# A nanobody against 4a-hydroxytetrahydrobiopterin dehydratase, mutation by mutation

A surface made of helices and an adjoining loop, with small nonpolar residues set among charged ones, poses a chemical problem. A binder must displace water from the nonpolar parts without leaving a charged or polar group buried and unpaired. Here that surface belonged to a 4a-hydroxytetrahydrobiopterin dehydratase from the Terrabacteria group, and the binder was a 125-residue nanobody.

Target sequence: MPAPENETRLDEAALASLLSSGGGWTRIGDSLTKTYTFKGFKGAVAFVNRVADAASAANHHPDIHLEAYKTVRIVLTTHIAHGLTDADVELAGTLDAVERPTGA

Starting nanobody: QVQLVESGGGSVQAGGSLRLSCAASGTISSFRTMGWFRQAPGKEREGVAALFVRVGYAYYADSVKGRFTVSLDNAKNTVYLQMNSLKPEDTALYYCAAVSTFPGKLLSPSDYAYWGQGTQVTVSA

The two are predicted to dock like this:
């Protein structure tokens, strides 16, 4: 079954900008992935909770891998599109902004 | 050209509430993030809250979490800041800001491109 057009849309310029930003997002096949590293376990878990809140608000859910107690690897894809969509790019940028959300 | 206009500021006693409005002249969905910032006399501008307008996720500074709420009315091109349980230390000039790209740090003023002129909030003891 083909997915609805709005659920499969991808702004290629926005994706290219994300990948070229030096922010650590990498495209691997049909997915975007990034690894975030924290000083310790509690910081990593706090980030996982912020990811969960953002994903729930977006109604778009990544794979979340908390590994080596302080490393969080995020994998984003849109299964119904068999690839990346605007939902993946928007959530990826949101996760970067909530990694360390204070500017001080 | 996009303009942001804040309103709803005023004076209130501690424990009171105010609702600030930020009206945008263009379509709010053209931004990725809108934020509320404040600056007290003699202090640097600080981030209070931010809304990812396309995702619907809001983030709050620890000092206001549980007391302040950001909301969006797309039909009116307006973002609101509901401020409850106000304290004298909330006294500041409050600014609305927006950016069309992903901010590097969500509550950092330097990551926002469009700014309103601000609205004064004064909380007396």
């Amino acid at each position: 079954m083909p997915a609805p057009e709005n659920e499969t849309r991808l702004d290629e310029a926005a994706l290219a900008s994300l990948l070229s930003s030096g922010g650590g997002w990498t495209r691997i096949g049909d997915s975007l992935t990034k690894t975030y590293t924290f000083k310790g376990f509690k910081g990593a878990v706090a980030f996982v909770n912020r990811v969960a809140d953002a994903a729930s608000a977006a109604n778009h859910h990544p794979d979340i891998h908390l590994e080596a107690y302080k490393t969080v690897r995020i994998v984003l894809t849109t299964h119904i599109a068999h690839g990346l969509t605007d939902a993946d790019v928007e959530l990826a940028g949101t996760l970067d902004a909530v990694e360390r959300p204070t500017g001080a | 050209q996009v303009q942001l206009v804040e309103s709803g500021g005023g004076s209130v006693q501690a424990g009171g509430s105010l609702r600030l409005s930020c009206a945008a002249s263009g379509t709010i969905s053209s931004f990725r993030t809108m934020g509320w910032f404040r600056q007290a006399p003699g202090k640097e501008r600080e981030g209070v809250a931010a809304l990812f307008v396309r995702v619907g996720y809001a983030y709050y500074a620890d000092s206001v979490k549980g007391r302040f709420t950001v909301s969006l009315d797309n039909a009116k091109n307006t973002v609101y800041l509901q401020m409850n349980s106000l304290k004298p230390e909330d006294t500041a000039l409050y600014y609305c800001a927006a950016v069309s790209t992903f901010p590097g740090k969500l509550l950092s003023p330097s990551d926002y491109a469009y700014w309103g002129q601000g609205t004064q909030v004064t909380v007396s003891a």

Every structure and binding outcome described here was computed, not measured. Numbering runs sequentially along each chain and follows no antibody scheme. Residues belong to the nanobody unless identified as the target's, and CDR1, CDR2 and CDR3 are its binding loops. Each mutant was made from, and compared with, the working design, meaning the best one up to that point.

## 1. p.Phe102Tyr

Phe102 in CDR3 lay against the target's helical residues Glu90 and Gly93. The p.Phe102Tyr variant was predicted to bind about as well as the starting design and was not kept. Tyrosine hydrogen-bonded to target Glu90 and touched target Gly93, Thr94 and Ala97. The new bonding may only have repaid the cost of taking its hydroxyl out of water.

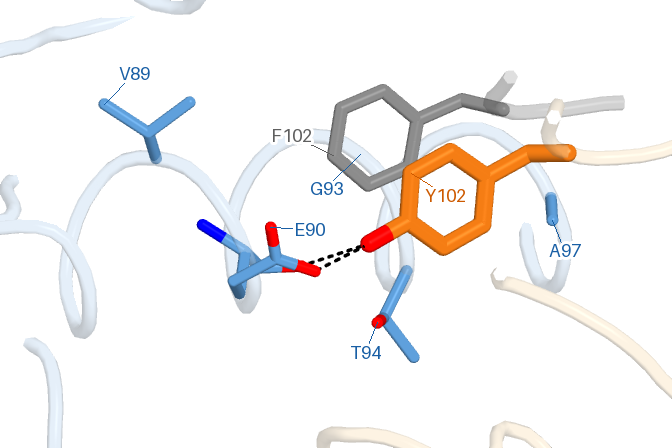
The p.Phe102Tyr site, with the old side chain in gray, the new one in orange, and target residues including Glu90, Gly93, Thr94 and Ala97 in blue. These views use one predicted model apiece and draw its polar contacts as dashes; the discussion ignores those that don't recur across predictions.

## 2. p.Arg32Met

Arg32 in CDR1 formed a salt bridge, a close pairing of opposite charges, with target Glu90. In the p.Arg32Met variant, the predicted interaction was greatly weakened, and the nanobody could not be placed reliably. Methionine is flexible but uncharged, so losing the bridge may have contributed.

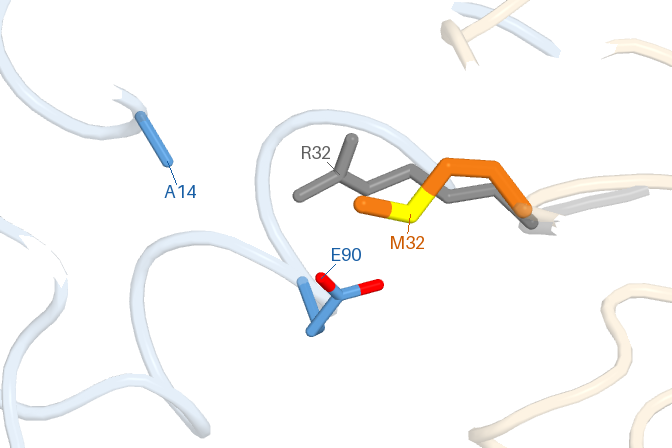
The p.Arg32Met variant laid onto the earlier design's pose, with target Ala14 and Glu90.

## 3. p.Arg54Gln and p.Phe102Glu

Arg54 in CDR2 also paired with target Glu90, while Phe102 covered target Glu90 and Gly93. The computed outcome of the two mutations was a loss of binding. Gln54 still touched target Glu90 but without a salt bridge, and Glu102 found no lasting partner. Removing a positive charge and adding a negative one near an acid was probably unfavorable, although the two effects could not be separated.

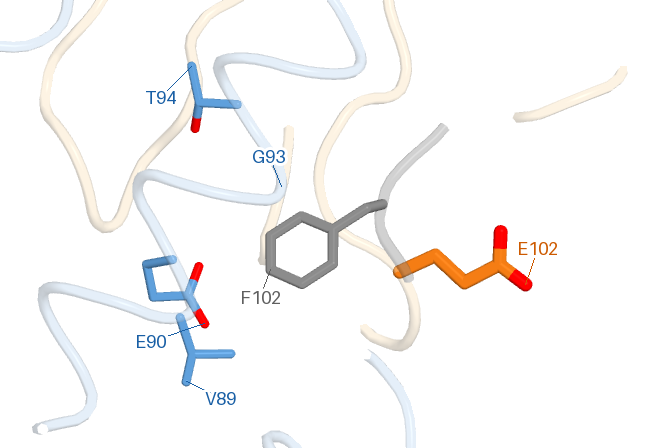
The p.Phe102Glu site with target Val89, Glu90, Gly93 and Thr94.

## 4. p.Arg32Trp

This mutation replaced Arg32, the CDR1 partner of target Glu90, with a bulky aromatic residue. Predicted binding worsened sharply, and no dependable arrangement of the complex emerged. Tryptophan cannot form a salt bridge, and its rigid rings may also have been hard to accommodate.

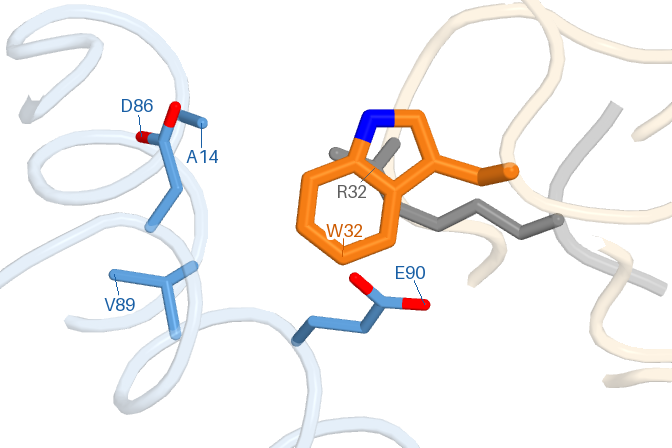
The p.Arg32Trp site with target Ala14, Asp86, Val89 and Glu90.

## 5. p.Arg32Lys

Arg32, still bridged to target Glu90, was exchanged for another positive residue. The p.Arg32Lys variant was predicted to be a much stronger binder and became the working design. Lysine made the same salt bridge, so the contacts did not explain the gain. Its compact ammonium group perhaps fitted more easily than arginine's broad guanidinium.

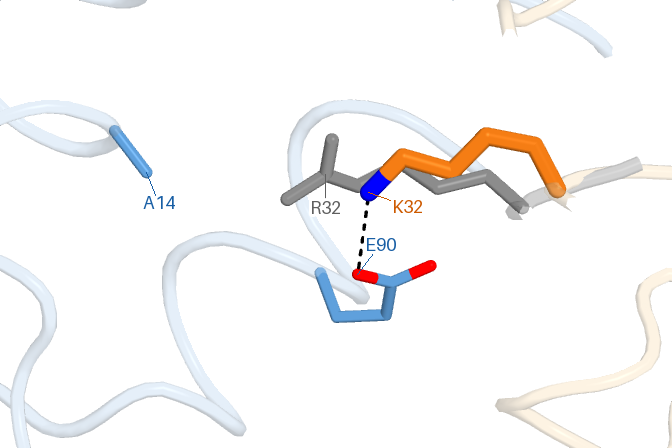
The p.Arg32Lys site with target Ala14 and Glu90.

## 6. p.Phe52His and p.Phe102Leu

In the new working design, Phe52 in CDR2 rested on target Thr94, Ala97 and Val98, and Phe102 on target Gly93, Thr94 and Ala97. In the double mutant, the modelled interaction was severely weakened, leaving the nanobody's position uncertain. Both phenyl rings had covered the same helix, and a polar ring and a smaller branched chain may have covered it poorly. This mutant alone could not apportion the blame.

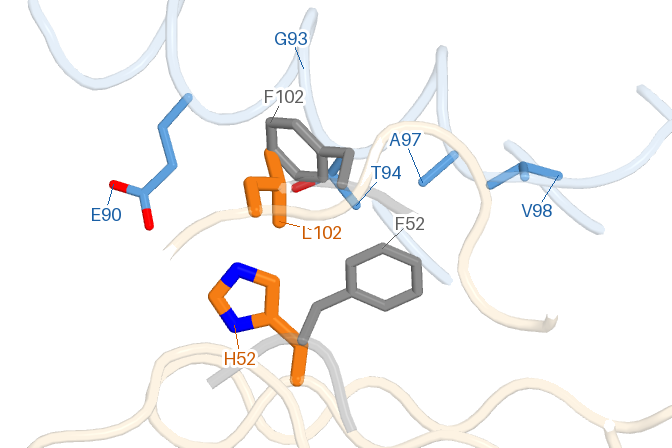
The p.Phe52His and p.Phe102Leu sites with target Glu90, Gly93, Thr94, Ala97 and Val98.

## 7. p.Val55Ile

Val55 in CDR2 touched the target's helical Ala58. The predicted outcome of p.Val55Ile was a gain in binding, and the mutation was carried forward. Isoleucine kept that contact while others rearranged: Tyr59 reached target Arg50 and Phe102 regained target Glu90, but Tyr57 left target Val98 and Phe102 left target Ala97. The extra carbon may have subtly improved how the loops sat.

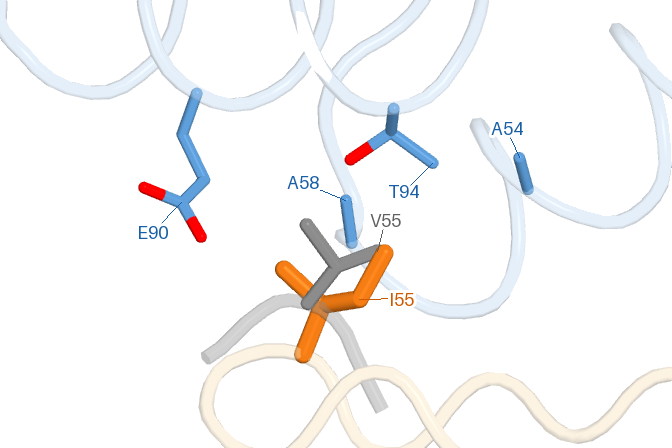
The p.Val55Ile site with target Ala54, Ala58, Glu90 and Thr94.

## 8. p.Pro103Asn

Pro103 in CDR3 sat against target Ala97. With asparagine in its place, computed binding worsened greatly. Asn103 made no consistent contact, and Phe52 lost target Val98. Proline offers a nonpolar ring and restricts the backbone, so the mutation probably cost both packing and control of the loop's shape.

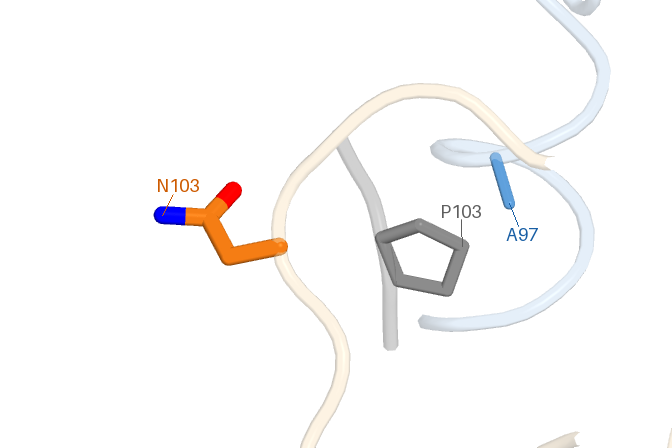
The p.Pro103Asn site with target Ala97.

## 9. p.Lys105Ala

Lys105 in CDR3 touched Gly103 in the target's loop. The p.Lys105Ala variant was essentially no different in predicted binding, so the working design stood. Alanine only grazed target Ala97 and the target loop from Arg100 to Gly103. Lysine's length and charge apparently contributed little.

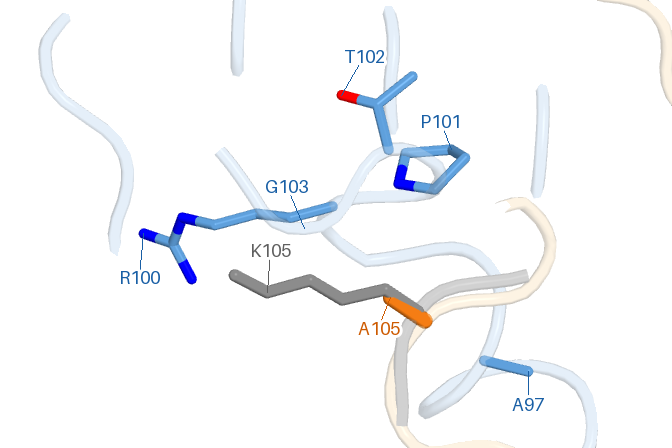
The p.Lys105Ala site with target Ala97, Arg100, Pro101, Thr102 and Gly103.

## 10. p.Lys105Ala and p.Leu106Val

The shortening of Lys105, beside target Gly103, was now paired with a change at Leu106, which touched target Pro101 and made backbone hydrogen bonds to target Ala97 and Pro101. In this variant, the predicted interaction was strengthened, and both mutations entered the working design.

Ala105 lay against target Pro101 and Thr102. Val106 kept the backbone bonds and packed against target Ala97, Val98 and Pro101. Because p.Lys105Ala alone had been neutral, valine probably made the difference, though it may have needed alanine beside it. Valine branches close to the backbone and favors extended conformations, which could suit this pairing of chains.

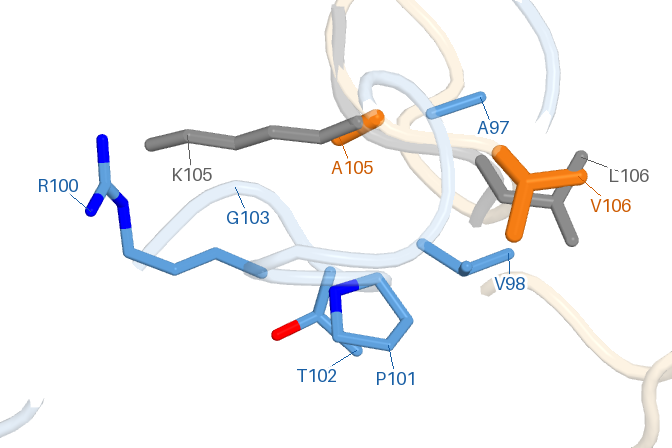
The p.Lys105Ala and p.Leu106Val sites with target Ala97, Val98 and Arg100 through Gly103.

## 11. p.Tyr59Lys

Tyr59 in CDR2 spanned target Arg50 and Pro101. The modelled outcome of p.Tyr59Lys was a large loss of binding. The nanobody shifted, Lys59 hydrogen-bonded to the backbone of target Ala97, and Asp62 came close to the like-charged target Glu99. Repulsion between lysine and target Arg50 may have driven the move, and the new hydrogen bond evidently did not compensate.

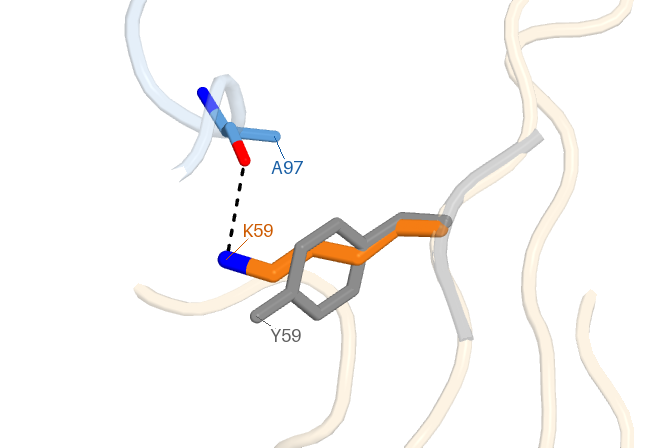
The p.Tyr59Lys site with target Ala97, the old binder laid onto the new pose.

## 12. p.Phe52His

Phe52, which covered target Thr94, Ala97 and Val98, was now mutated alone. Predicted binding worsened markedly. Histidine touched and hydrogen-bonded to target Thr94 but lost target Ala97 and Val98, suggesting that this patch needed a broad nonpolar face. This mutation could therefore have accounted for mutant 6, leaving the effect of p.Phe102Leu unresolved.

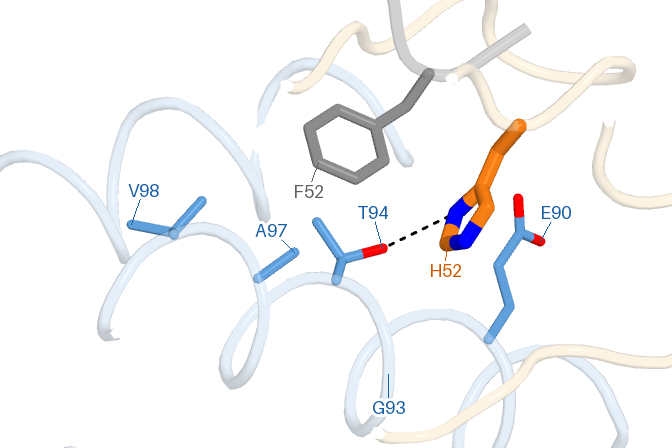
The p.Phe52His site with target Glu90, Gly93, Thr94, Ala97 and Val98.

## 13. p.Leu107Ile

Leu107 in CDR3 made a backbone hydrogen bond to target Pro101. The p.Leu107Ile variant was predicted to bind much like the working design and was not adopted. Isoleucine retained the bond and added packing against target Pro101 and Thr102. The backbone probably mattered more than the choice between these two isomers.

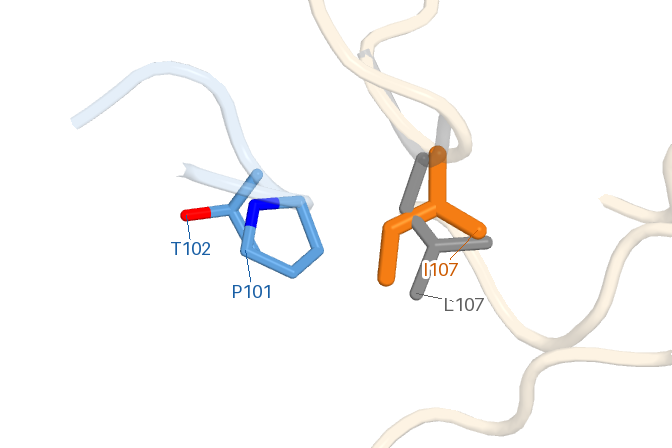
The p.Leu107Ile site with target Pro101 and Thr102.

## 14. p.Gly56Ser

Gly56 in CDR2 only brushed target Ala57. In the p.Gly56Ser variant, the computed interaction was preserved, and the working design kept glycine. Serine found no stable contact, consistent with a peripheral position where a small side chain had little to do.

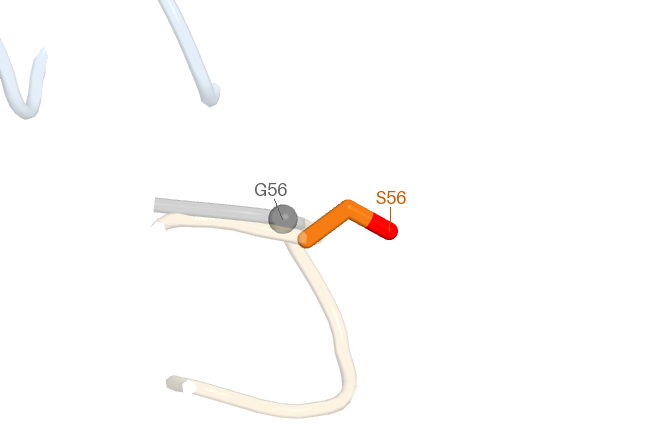
The p.Gly56Ser site, with no target residue near enough to be drawn.

## 15. p.Tyr57Met

Tyr57 in CDR2 lay along the target's helical Asp53, Ala54 and Ala57. The predicted outcome of p.Tyr57Met was no real change in binding, and tyrosine stayed. Methionine touched the same residues, suggesting that neither an aromatic ring nor a hydroxyl was essential.

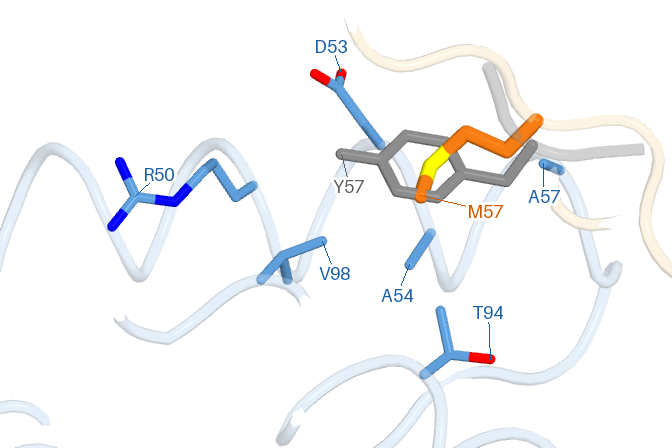
The p.Tyr57Met site with target residues including Asp53, Ala54 and Ala57.

## 16. p.Tyr57Asn

The same tyrosine, lying over target Asp53, Ala54 and Ala57, was next replaced with a short polar residue. Modelled binding worsened. Asparagine reached target Asp53 and Ala57 but not Ala54, and Tyr59 and Ala105 both lost target Pro101. Taken with the methionine result, this suggested that position 57 needed reach and nonpolar surface.

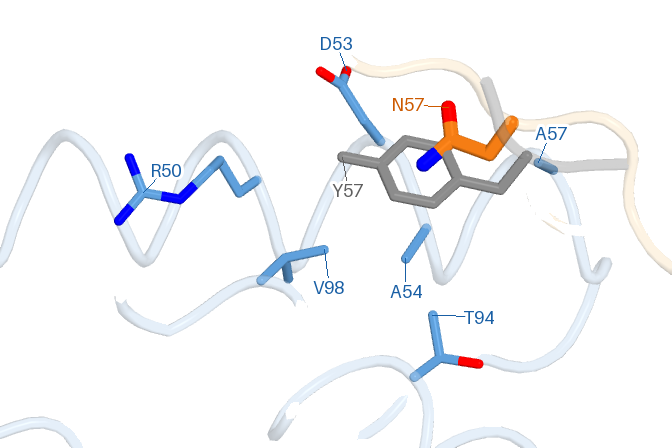
The p.Tyr57Asn site with target residues including Arg50, Asp53, Ala54 and Ala57.

## 17. p.Pro103Ser and p.Val106Leu

Pro103 touched target Ala97, while Val106 covered target Ala97, Val98 and Pro101. The double mutant was predicted to be a far weaker binder. Ser103 made no lasting contact. Leu106 kept its backbone bond to target Pro101 but lost the one to target Ala97, and packed only against that alanine. Mutants 8 and 10 suggested that both mutations could have hurt, in unknown shares.

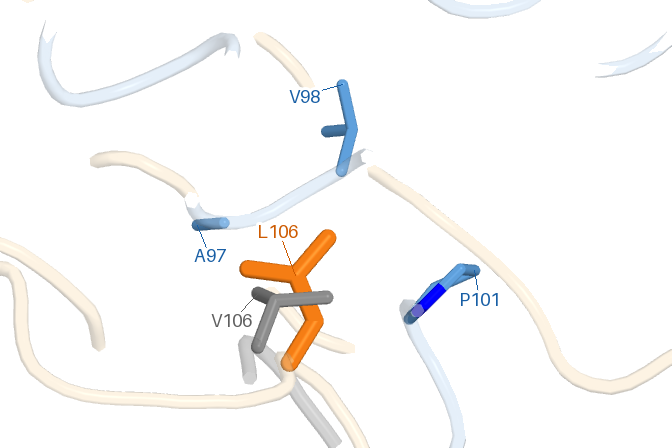
The p.Val106Leu site with target Ala97, Val98 and Pro101.

## 18. p.Tyr59Val

Tyr59, between target Arg50 and Pro101, gave way to a small nonpolar residue. In the p.Tyr59Val variant, the predicted interaction was preserved, and the working design was unchanged. Valine scarcely reached target Val98 and Pro101, while Tyr57 gained a hydrogen bond to the backbone of target Arg50. The ring thus seemed dispensable, and lysine's earlier penalty more likely came from its charge.

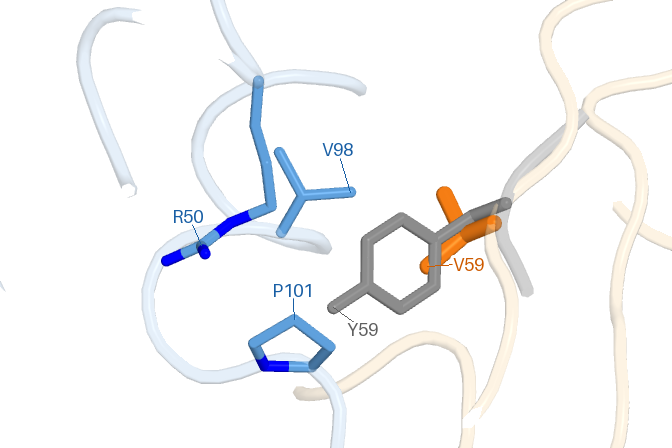
The p.Tyr59Val site with target Arg50, Val98 and Pro101.

## 19. p.Lys32Asn and p.Tyr59Glu

Lys32 formed a salt bridge with target Glu90, and Tyr59 touched target Arg50 and Pro101. The computed outcome of the pair was no real change in binding, and neither was kept. Asn32 hardly met target Glu90, while Glu59 retained tyrosine's contacts. Glutamate near the positive target Arg50 might have offset the lost bridge, or a small polar residue might simply have been acceptable at position 32. Either way, a positive charge there was not always required.

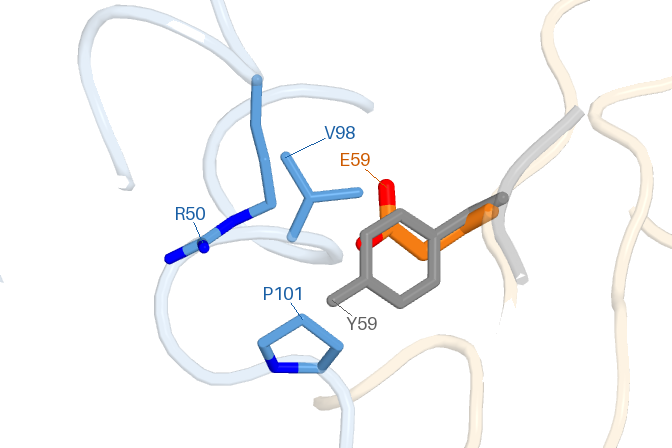
The p.Tyr59Glu site with target Arg50, Val98 and Pro101.

## The final design and what the target wants

The best design was mutant 10, which carried p.Arg32Lys, p.Val55Ile, p.Lys105Ala and p.Leu106Val. It was predicted to bind far better than the starting nanobody, and its interface was modelled with confidence.

Final nanobody: QVQLVESGGGSVQAGGSLRLSCAASGTISSFKTMGWFRQAPGKEREGVAALFVRIGYAYYADSVKGRFTVSLDNAKNTVYLQMNSLKPEDTALYYCAAVSTFPGAVLSPSDYAYWGQGTQVTVSA

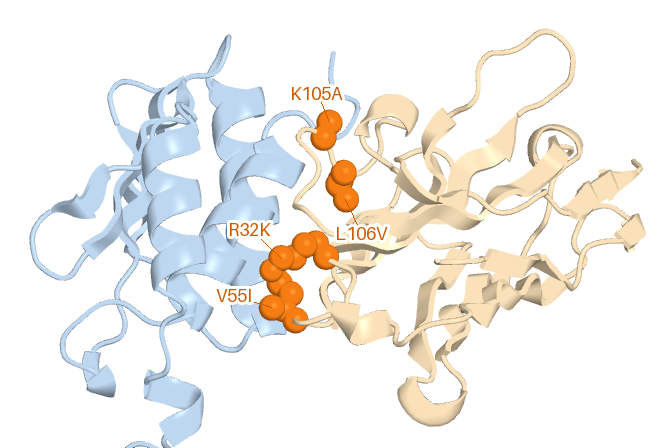
The final complex, with the target in pale blue, the binder in pale orange, and side chains that differ from the start as orange spheres.

The predictions favored nonpolar cover over the target's Gly93, Thr94, Ala97 and Val98, supplied by Phe52, Pro103 and either phenylalanine or tyrosine at 102. Beside target Pro101, they favored backbone hydrogen bonds from positions 106 and 107, with compact Ala105 and Val106 and either leucine or isoleucine at 107. The target's stretch from Asp53 to Ala58 was best served by Ile55 and a long, largely nonpolar residue at 57. Target Glu90 was paired with Lys32 and Arg54, although Arg54 was never changed alone.

Positions 56, 59 and 105 allowed some latitude. The predictions argued against methionine or tryptophan at 32, histidine at 52, asparagine at 57, lysine at 59, polar replacements for Pro103, and combining Gln54 with Glu102. Overall, they favored close nonpolar fit and compatible charges over additional side-chain hydrogen bonds.